A nanobody against a bacterial ribbon-helix-helix protein

The nanobody covered a largely helical surface of its target, a bacterial ribbon-helix-helix domain-containing protein, where hydrophobic and aromatic side chains lay among acidic and basic ones. All structures were modelled and the effect of each change was computed from them; nothing was measured.

Target sequence: MLTTTRFLPPEAVMCDIYASTDPSLYQSVARSVRIGGVVTSIKVERHFWQILEDIAAEGGLSLPQFLTQLHDEVIERRGEIGNFASLLRVVCATYLNRQLKP

Starting nanobody: QVQLVESGGGSVQAGGSLRLSCAASGSTSNTFLYGWFRQAPGKEREGVAALNLLLGFPYYADSVKGRFTVSLDNAKNTVYLQMNSLKPEDTALYYCAAGPIPLRGLLREEQYDYWGQGTQVTVSA

Numbering runs sequentially along each chain and follows no antibody scheme. At the start, the binder's CDR1 lay against target Tyr95, Arg98 and Gln99, CDR2 mainly along the helix from target Leu70 to Arg78, and CDR3 against target Ile55 to Leu61 and Gln69. Each trial altered the binder and was compared with the incumbent, the best design up to that point.

1. Replacing serine 29 with arginine and threonine 31 with isoleucine, both in CDR1, was predicted to improve binding. Ser29 had only rested against target Gln99, whereas the longer arginine also hydrogen-bonded to it. Position 31 held target Arg98 through its backbone, and isoleucine kept that bond. The new hydrogen bond was a plausible cause, though the replacements were not tested apart. Both were carried forward.

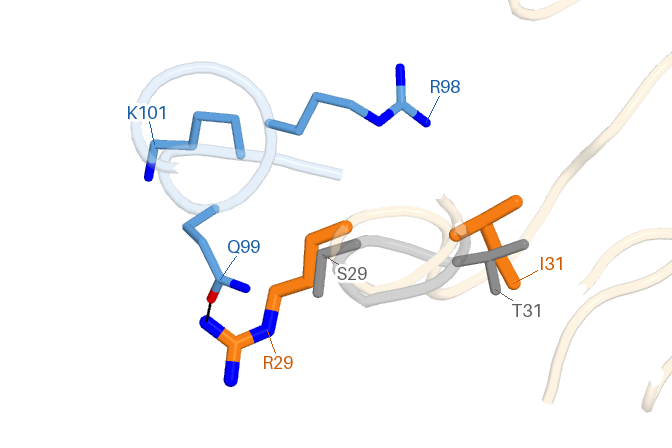
Serine 29 to arginine and threonine 31 to isoleucine near target Arg98, Gln99 and Lys101, with old side chains gray, new ones orange and target residues blue. In every panel, a dashed line is a polar contact in that particular model; the text follows the consensus of the predictions, so the two can differ.

2. With threonine 28 to serine and phenylalanine 32 to tryptophan in CDR1, predicted affinity fell. Ser28 kept the backbone bond to target Arg98, and Trp32 still lay against target Tyr95 and Arg98 while adding a hydrogen bond to Glu58. However, binder Arg29 and Asn30 lost their bonds to target Gln99, and binder Leu53 left Arg98. The bulkier ring may have displaced its neighbours.

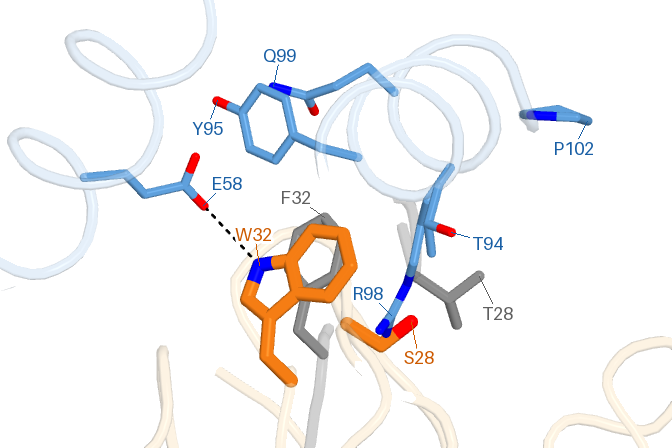
Phenylalanine 32 to tryptophan and threonine 28 to serine, with target Glu58, Tyr95, Arg98 and Gln99.

3. Phenylalanine 32 to tyrosine, together with proline 102 to alanine in CDR3, gave a design predicted to bind more tightly. Tyrosine preserved the ring's packing and added hydrogen bonds to target Gln99 and the Tyr95 backbone, as its hydroxyl would allow. Ala102 made no lasting contact, but neighbouring Leu103 moved from target Leu61 onto Phe66 and Leu70, perhaps because the loop was freer. This design became the incumbent.

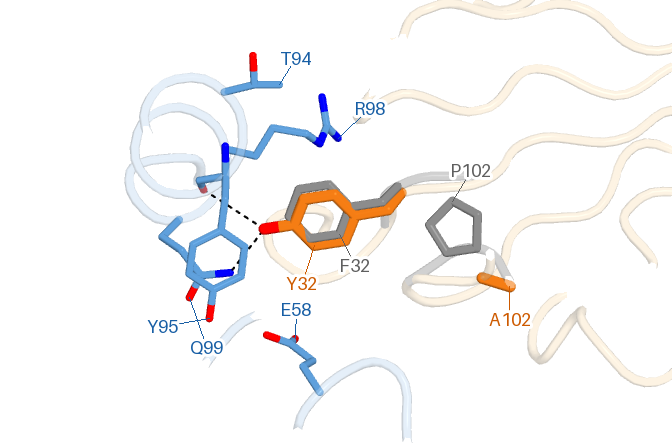
Phenylalanine 32 to tyrosine and proline 102 to alanine, with target Tyr95, Arg98 and Gln99.

4. For tyrosine 32 to leucine with leucine 103 to glycine, the predicted effect was strongly negative. Leu32 still touched target Tyr95 but gave up the hydrogen bonds and the packing on Arg98. Glycine, lacking a side chain, vacated target Phe66 and Leu70, and binder Ile101 came off target Ile55 and Tyr95. Stripping nonpolar contact from CDR1 and CDR3 together probably explained the size of the loss.

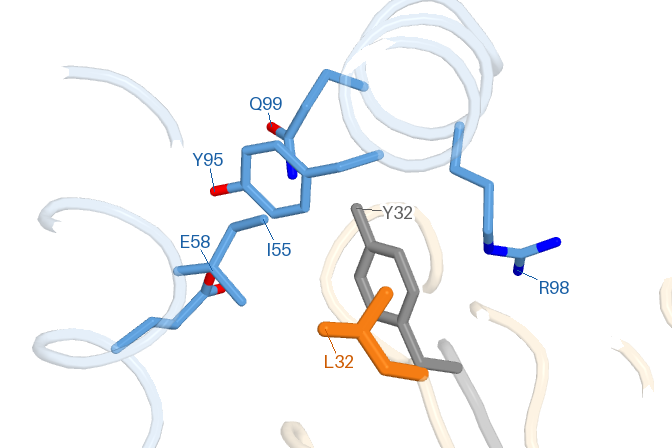
Tyrosine 32 to leucine, with target Ile55, Tyr95, Arg98 and Gln99.

5. Leucine 106 to proline and glutamate 110 to serine left predicted affinity about where it was. Neither CDR3 position engaged the target steadily, before or after. Binder Tyr32 lost its bond to the backbone of target Tyr95 at no evident cost, and the incumbent stayed.

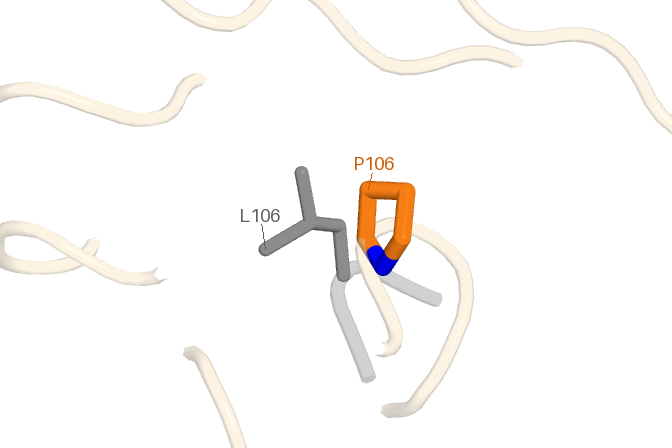
Leucine 106 to proline, with no target residue close enough to draw.

6. The next trial combined asparagine 30 to serine, proline 58 to isoleucine, proline 100 to lysine and leucine 106 to proline, and was predicted to bind better. Position 30 remained at the fringe, position 58 in CDR2 kept its backbone bond to target Arg77, and positions 100 and 106 stayed clear of the target. Elsewhere, binder Arg104 exchanged a salt bridge with target Asp72 for bridges with Glu73 and Glu76. The benefit may thus have come indirectly, through loop shape. All four replacements were retained.

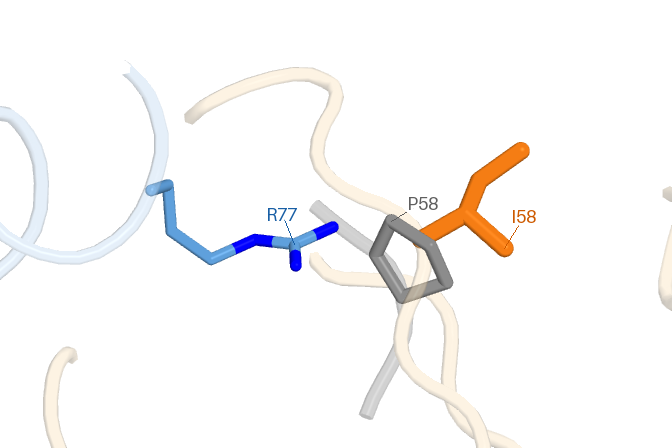
Proline 58 to isoleucine beside target Arg77.

7. Arginine 29 to glutamine, serine 30 to leucine, leucine 53 to valine and tyrosine 59 to aspartate together lowered predicted affinity sharply. Arg29, which by now bonded to the backbone of target Lys101, gave way to a glutamine that only grazed the target. Leu30 made no steady contact, and Val53 still met target Arg98. Asp59 formed a salt bridge with target Arg77 but surrendered the tyrosine's packing and its hydrogen bond to Glu73, while binder Phe57 slipped off target Val74 and Arg78. The new charge pair apparently could not offset these losses.

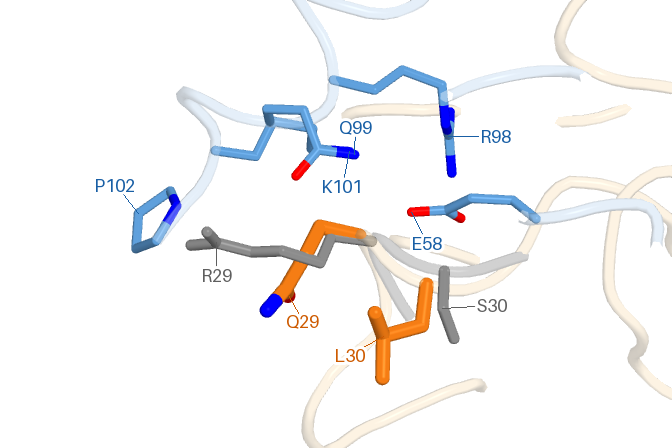
Arginine 29 to glutamine and serine 30 to leucine, with target Arg98, Gln99 and Lys101.

8. Glutamate 109 to proline and glutamate 110 to serine made no appreciable difference to predicted binding. Both CDR3 positions remained without steady contacts, so these acidic side chains seemed dispensable. Binder Arg104 lost its salt bridge to target Glu76 and its packing on Glu73 without a clear penalty. Neither replacement was kept.

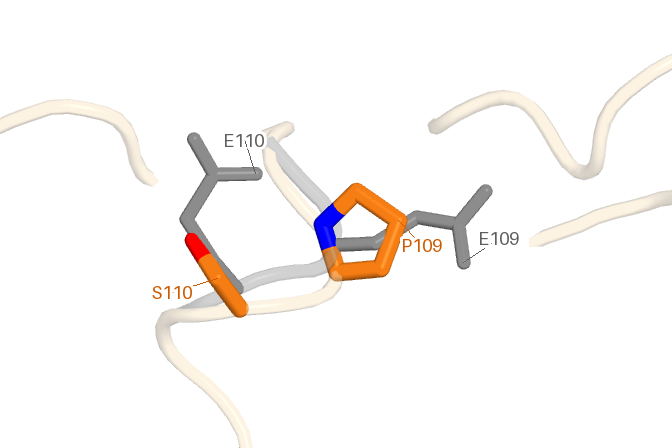
Glutamate 109 to proline and glutamate 110 to serine, with no target residue within drawing range.

9. After arginine 29 to serine and isoleucine 58 to proline, both returns to the starting residue, the design was predicted to bind more weakly. The short serine lost arginine's hold on target Lys101, as did Asn77 in the binder's framework. Pro58 kept the backbone bond to target Arg77, but binder Arg104 swung from target Glu73 back to Asp72. Either reversion could have been responsible.

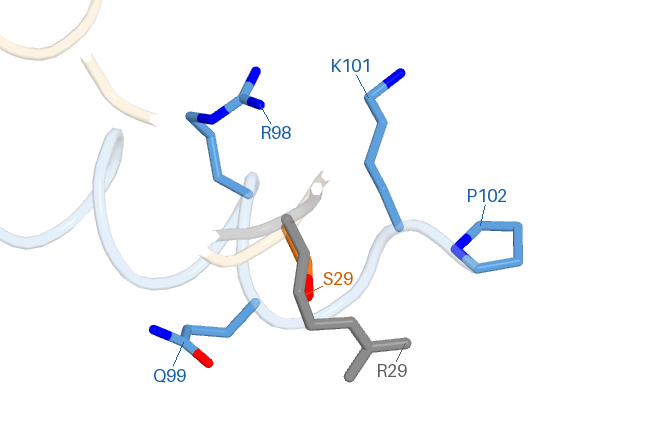
Arginine 29 to serine, with target Arg98, Gln99 and Lys101.

10. Leucine 53 to glutamate in CDR2 and arginine 104 to tyrosine in CDR3 had a large negative predicted effect. Glu53 turned a packing contact with target Arg98 into a salt bridge. Tyr104, however, touched only target Gln69, abandoning Asp72 and the salt bridges to Glu73 and Glu76. A neutral ring was probably a poor partner for this acidic stretch of helix.

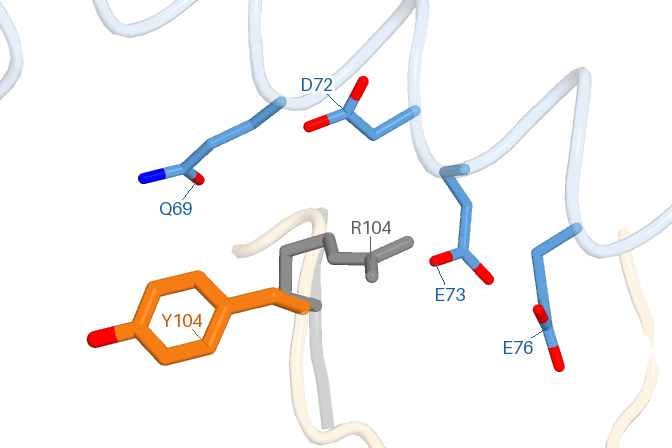
Arginine 104 to tyrosine, with target Gln69, Asp72, Glu73 and Glu76.

11. When tyrosine 32 to threonine accompanied leucine 53 to glutamate, predicted affinity dropped. Glu53 again paired with target Arg98, but the small threonine merely brushed that residue and lost target Tyr95 and Gln99. The missing ring was a likely cause, although glutamate, present in this loss and the previous one, may have contributed.

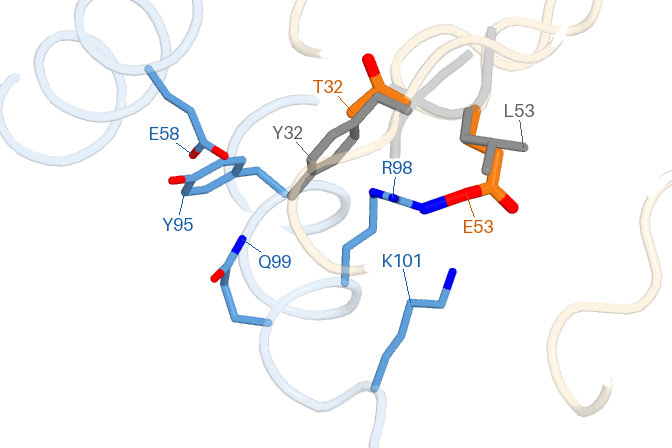
Tyrosine 32 to threonine and leucine 53 to glutamate, with target Tyr95, Arg98 and Gln99.

12. The CDR2 pair leucine 55 to tyrosine and isoleucine 58 to leucine was predicted to bind much worse. Tyr55 actually touched more of the target, adding Phe66 and Val91 to Leu70, and Leu58 kept the backbone bond to target Arg77. Yet binder Arg29 lost its bond to target Lys101, and binder Arg104 lost target Glu73. The larger ring may have wedged the partners out of register.

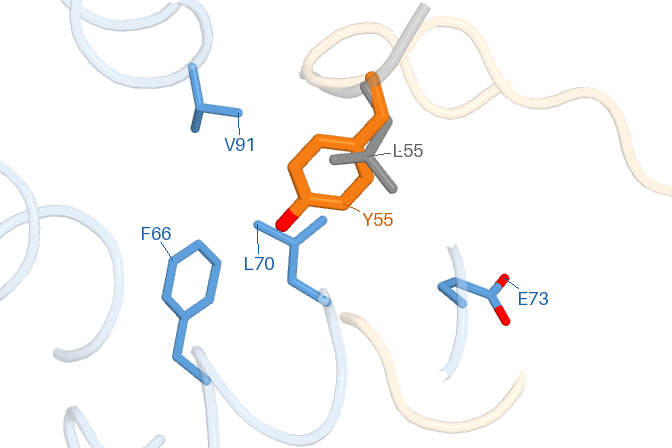
Leucine 55 to tyrosine, with target Phe66, Leu70, Glu73 and Val91.

13. With threonine 28 to glutamate, tyrosine 32 to tryptophan and tyrosine 59 to lysine, predicted affinity fell steeply. Glu28 lost the backbone bond to target Arg98, despite its complementary charge. Trp32 again reached target Glu58, but made no bond to Gln99. Lys59 let go of target Glu73 and Arg77 and scarcely met Glu76, suggesting that a flexible cation could not stand in for the aromatic ring.

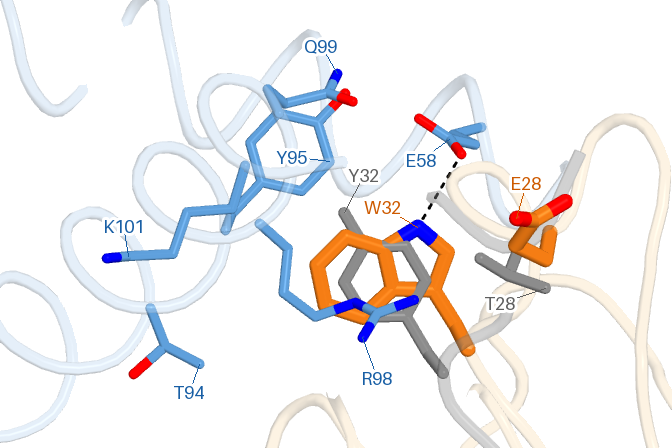
Tyrosine 32 to tryptophan and threonine 28 to glutamate, with target Glu58, Tyr95, Arg98 and Gln99.

14. Isoleucine 31 to aspartate, phenylalanine 57 to leucine and tyrosine 59 to glutamine produced a design predicted to bind far more weakly. The complex could not be modelled with confidence, so its contacts were unknown. In the incumbent, Ile31 had bonded to target Arg98, while Phe57 and Tyr59 between them covered target Glu73, Val74, Arg77 and Arg78. Removing both rings may have left that helix too little to rest on.

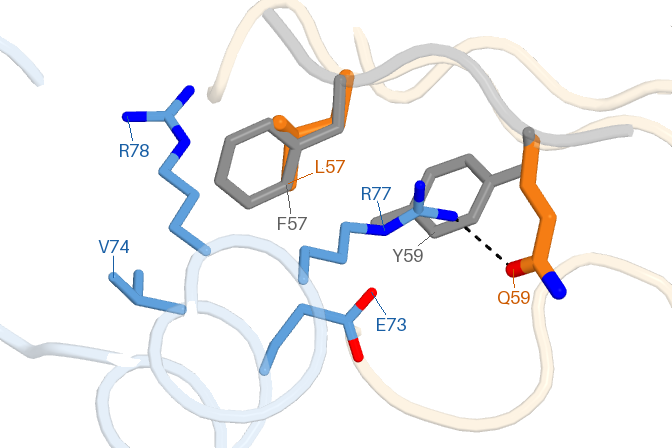
Phenylalanine 57 to leucine and tyrosine 59 to glutamine, with target Glu73, Val74, Arg77 and Arg78.

15. The predicted effect of phenylalanine 57 to tyrosine with isoleucine 101 to leucine was negative. Tyr57 retained target Glu73 and Arg77 but lost Val74 and Arg78. In CDR3, Leu101 kept target Gly59 and lost Glu58 and Tyr95. Both replacements were conservative, yet both reduced packing, which hinted that these sites were sensitive to exact shape.

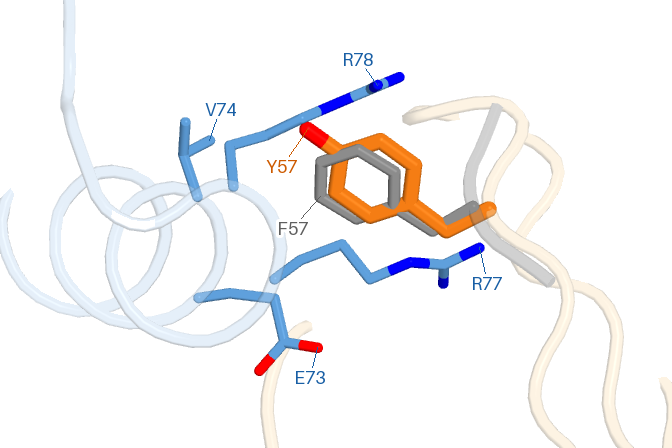
Phenylalanine 57 to tyrosine, with target Glu73, Val74, Arg77 and Arg78.

16. Combining tyrosine 32 to isoleucine, leucine 55 to tryptophan and arginine 104 to lysine greatly weakened predicted binding. No reliable placement of the binder emerged. The replacements removed the ring facing target Tyr95, added bulk beside target Leu70, and swapped the guanidinium at the acidic patch for an amine. With all three loops altered, their separate costs could not be read.

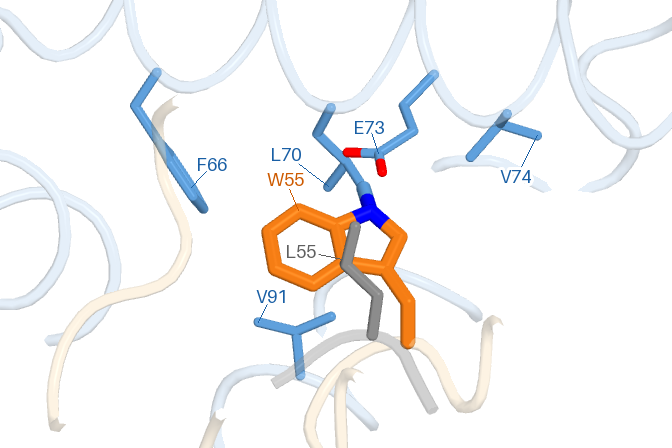
Leucine 55 to tryptophan, with target Phe66, Leu70, Val74 and Val91.

17. With isoleucine 58 to tryptophan, glutamate 110 to serine and glutamine 111 to lysine, predicted affinity rose. Trp58 made the same backbone bond to target Arg77, and positions 110 and 111 still had no steady contact. Binder Arg104 added a salt bridge with target Asp72 to those with Glu73 and Glu76. A more positive CDR3 might have suited this acidic patch, but the replaced residues' own contacts did not explain the gain. All three passed into the new incumbent.

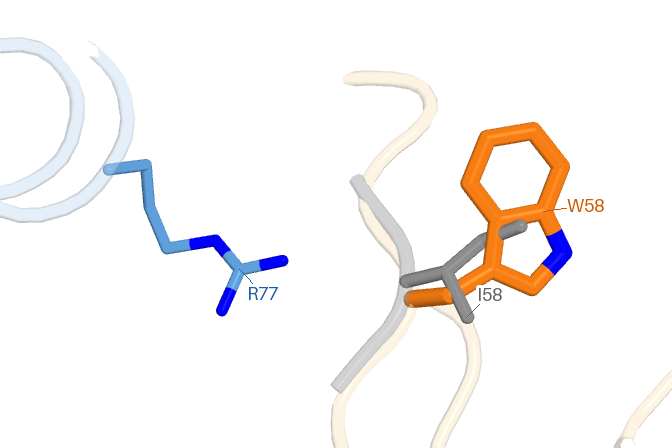
Isoleucine 58 to tryptophan beside target Arg77.

18. Arginine 29 to serine and leucine 53 to alanine gave a design predicted to bind worse. Serine lost the hydrogen bonds to the backbone of target Gln99 and Lys101, and binder Thr28 lost its bond to target Arg98. Ala53 sat against Arg98, which the leucine had by then only skimmed. As in trial 9, arginine's reach seemed to matter, though again it was not tested alone.

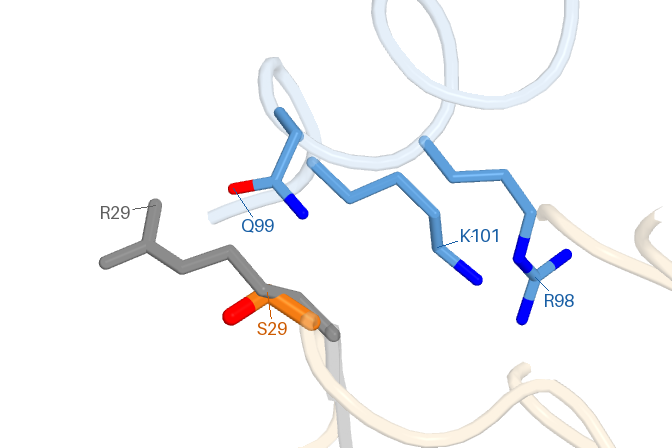
Arginine 29 to serine, with target Arg98, Gln99 and Lys101.

19. For tyrosine 32 to aspartate and phenylalanine 57 to tryptophan, the predicted effect was severely negative. The modelled arrangement was too uncertain to give contacts. Aspartate presumably could not replace the ring against target Tyr95 and Arg98, and tryptophan may have been too large for the site at target Val74 and Arg78.

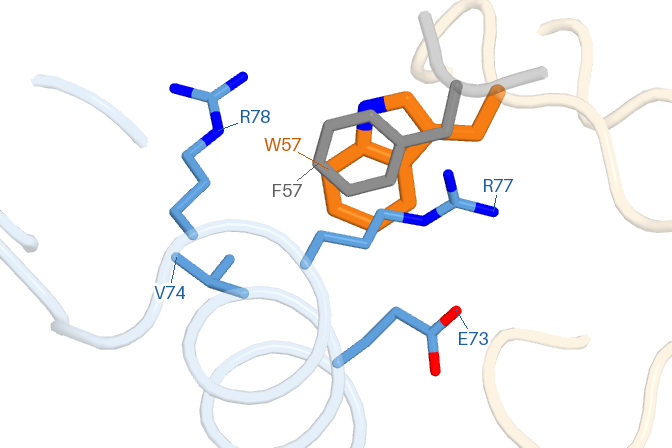
Phenylalanine 57 to tryptophan, with target Glu73, Val74, Arg77 and Arg78.

The best design overall came from trial 17 and accumulated the replacements of trials 1, 3, 6 and 17. It was predicted to bind far better than the starting nanobody, with a confidently modelled interface.

Final nanobody: QVQLVESGGGSVQAGGSLRLSCAASGSTRSIYLYGWFRQAPGKEREGVAALNLLLGFWYYADSVKGRFTVSLDNAKNTVYLQMNSLKPEDTALYYCAAGKIALRGPLRESKYDYWGQGTQVTVSA

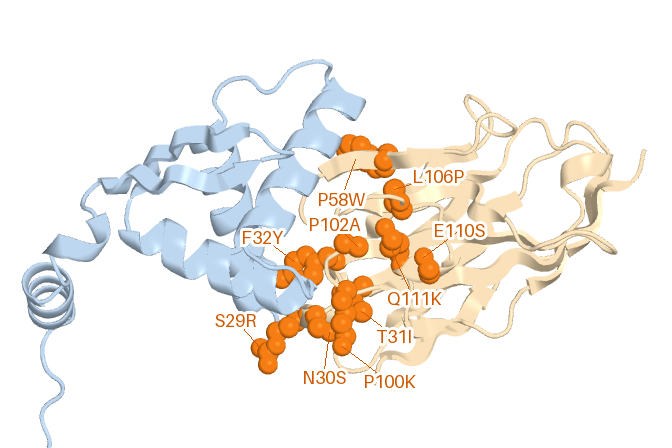
The final complex, with the target pale blue, the binder pale orange and side chains that differ from the start shown as orange spheres.

Since replacements always came in groups, the preferences of single positions remained inferences. In CDR1, the predictions favored a long hydrogen-bond donor, Arg29, reaching target Gln99 and Lys101, and Tyr32 lying against target Tyr95 and Arg98, with backbone bonds from binder positions 28 and 31 to Arg98. In CDR2, they favored Phe57 and Tyr59 along target Glu73 to Arg78, with Leu54 and Leu55 on the hydrophobic patch of target Phe66, Leu70 and Val91. Binder position 58 bonded through its backbone and accepted varied side chains. In CDR3, they favored Ile101 between target Ile55 and Tyr95, Leu103 on target Phe66 and Leu70, and Arg104 facing target Asp72, Glu73 and Glu76.

The predictions disfavored designs that enlarged binder positions 55 or 57, put tryptophan or a non-aromatic residue at 32, removed the rings at 57 or 59, shortened 29 or 103, or replaced Arg104. New salt bridges from positions 53 and 59 never rescued a design that had lost contacts elsewhere. The most room for variation lay at position 58 and in the parts of CDR3 that stayed off the target.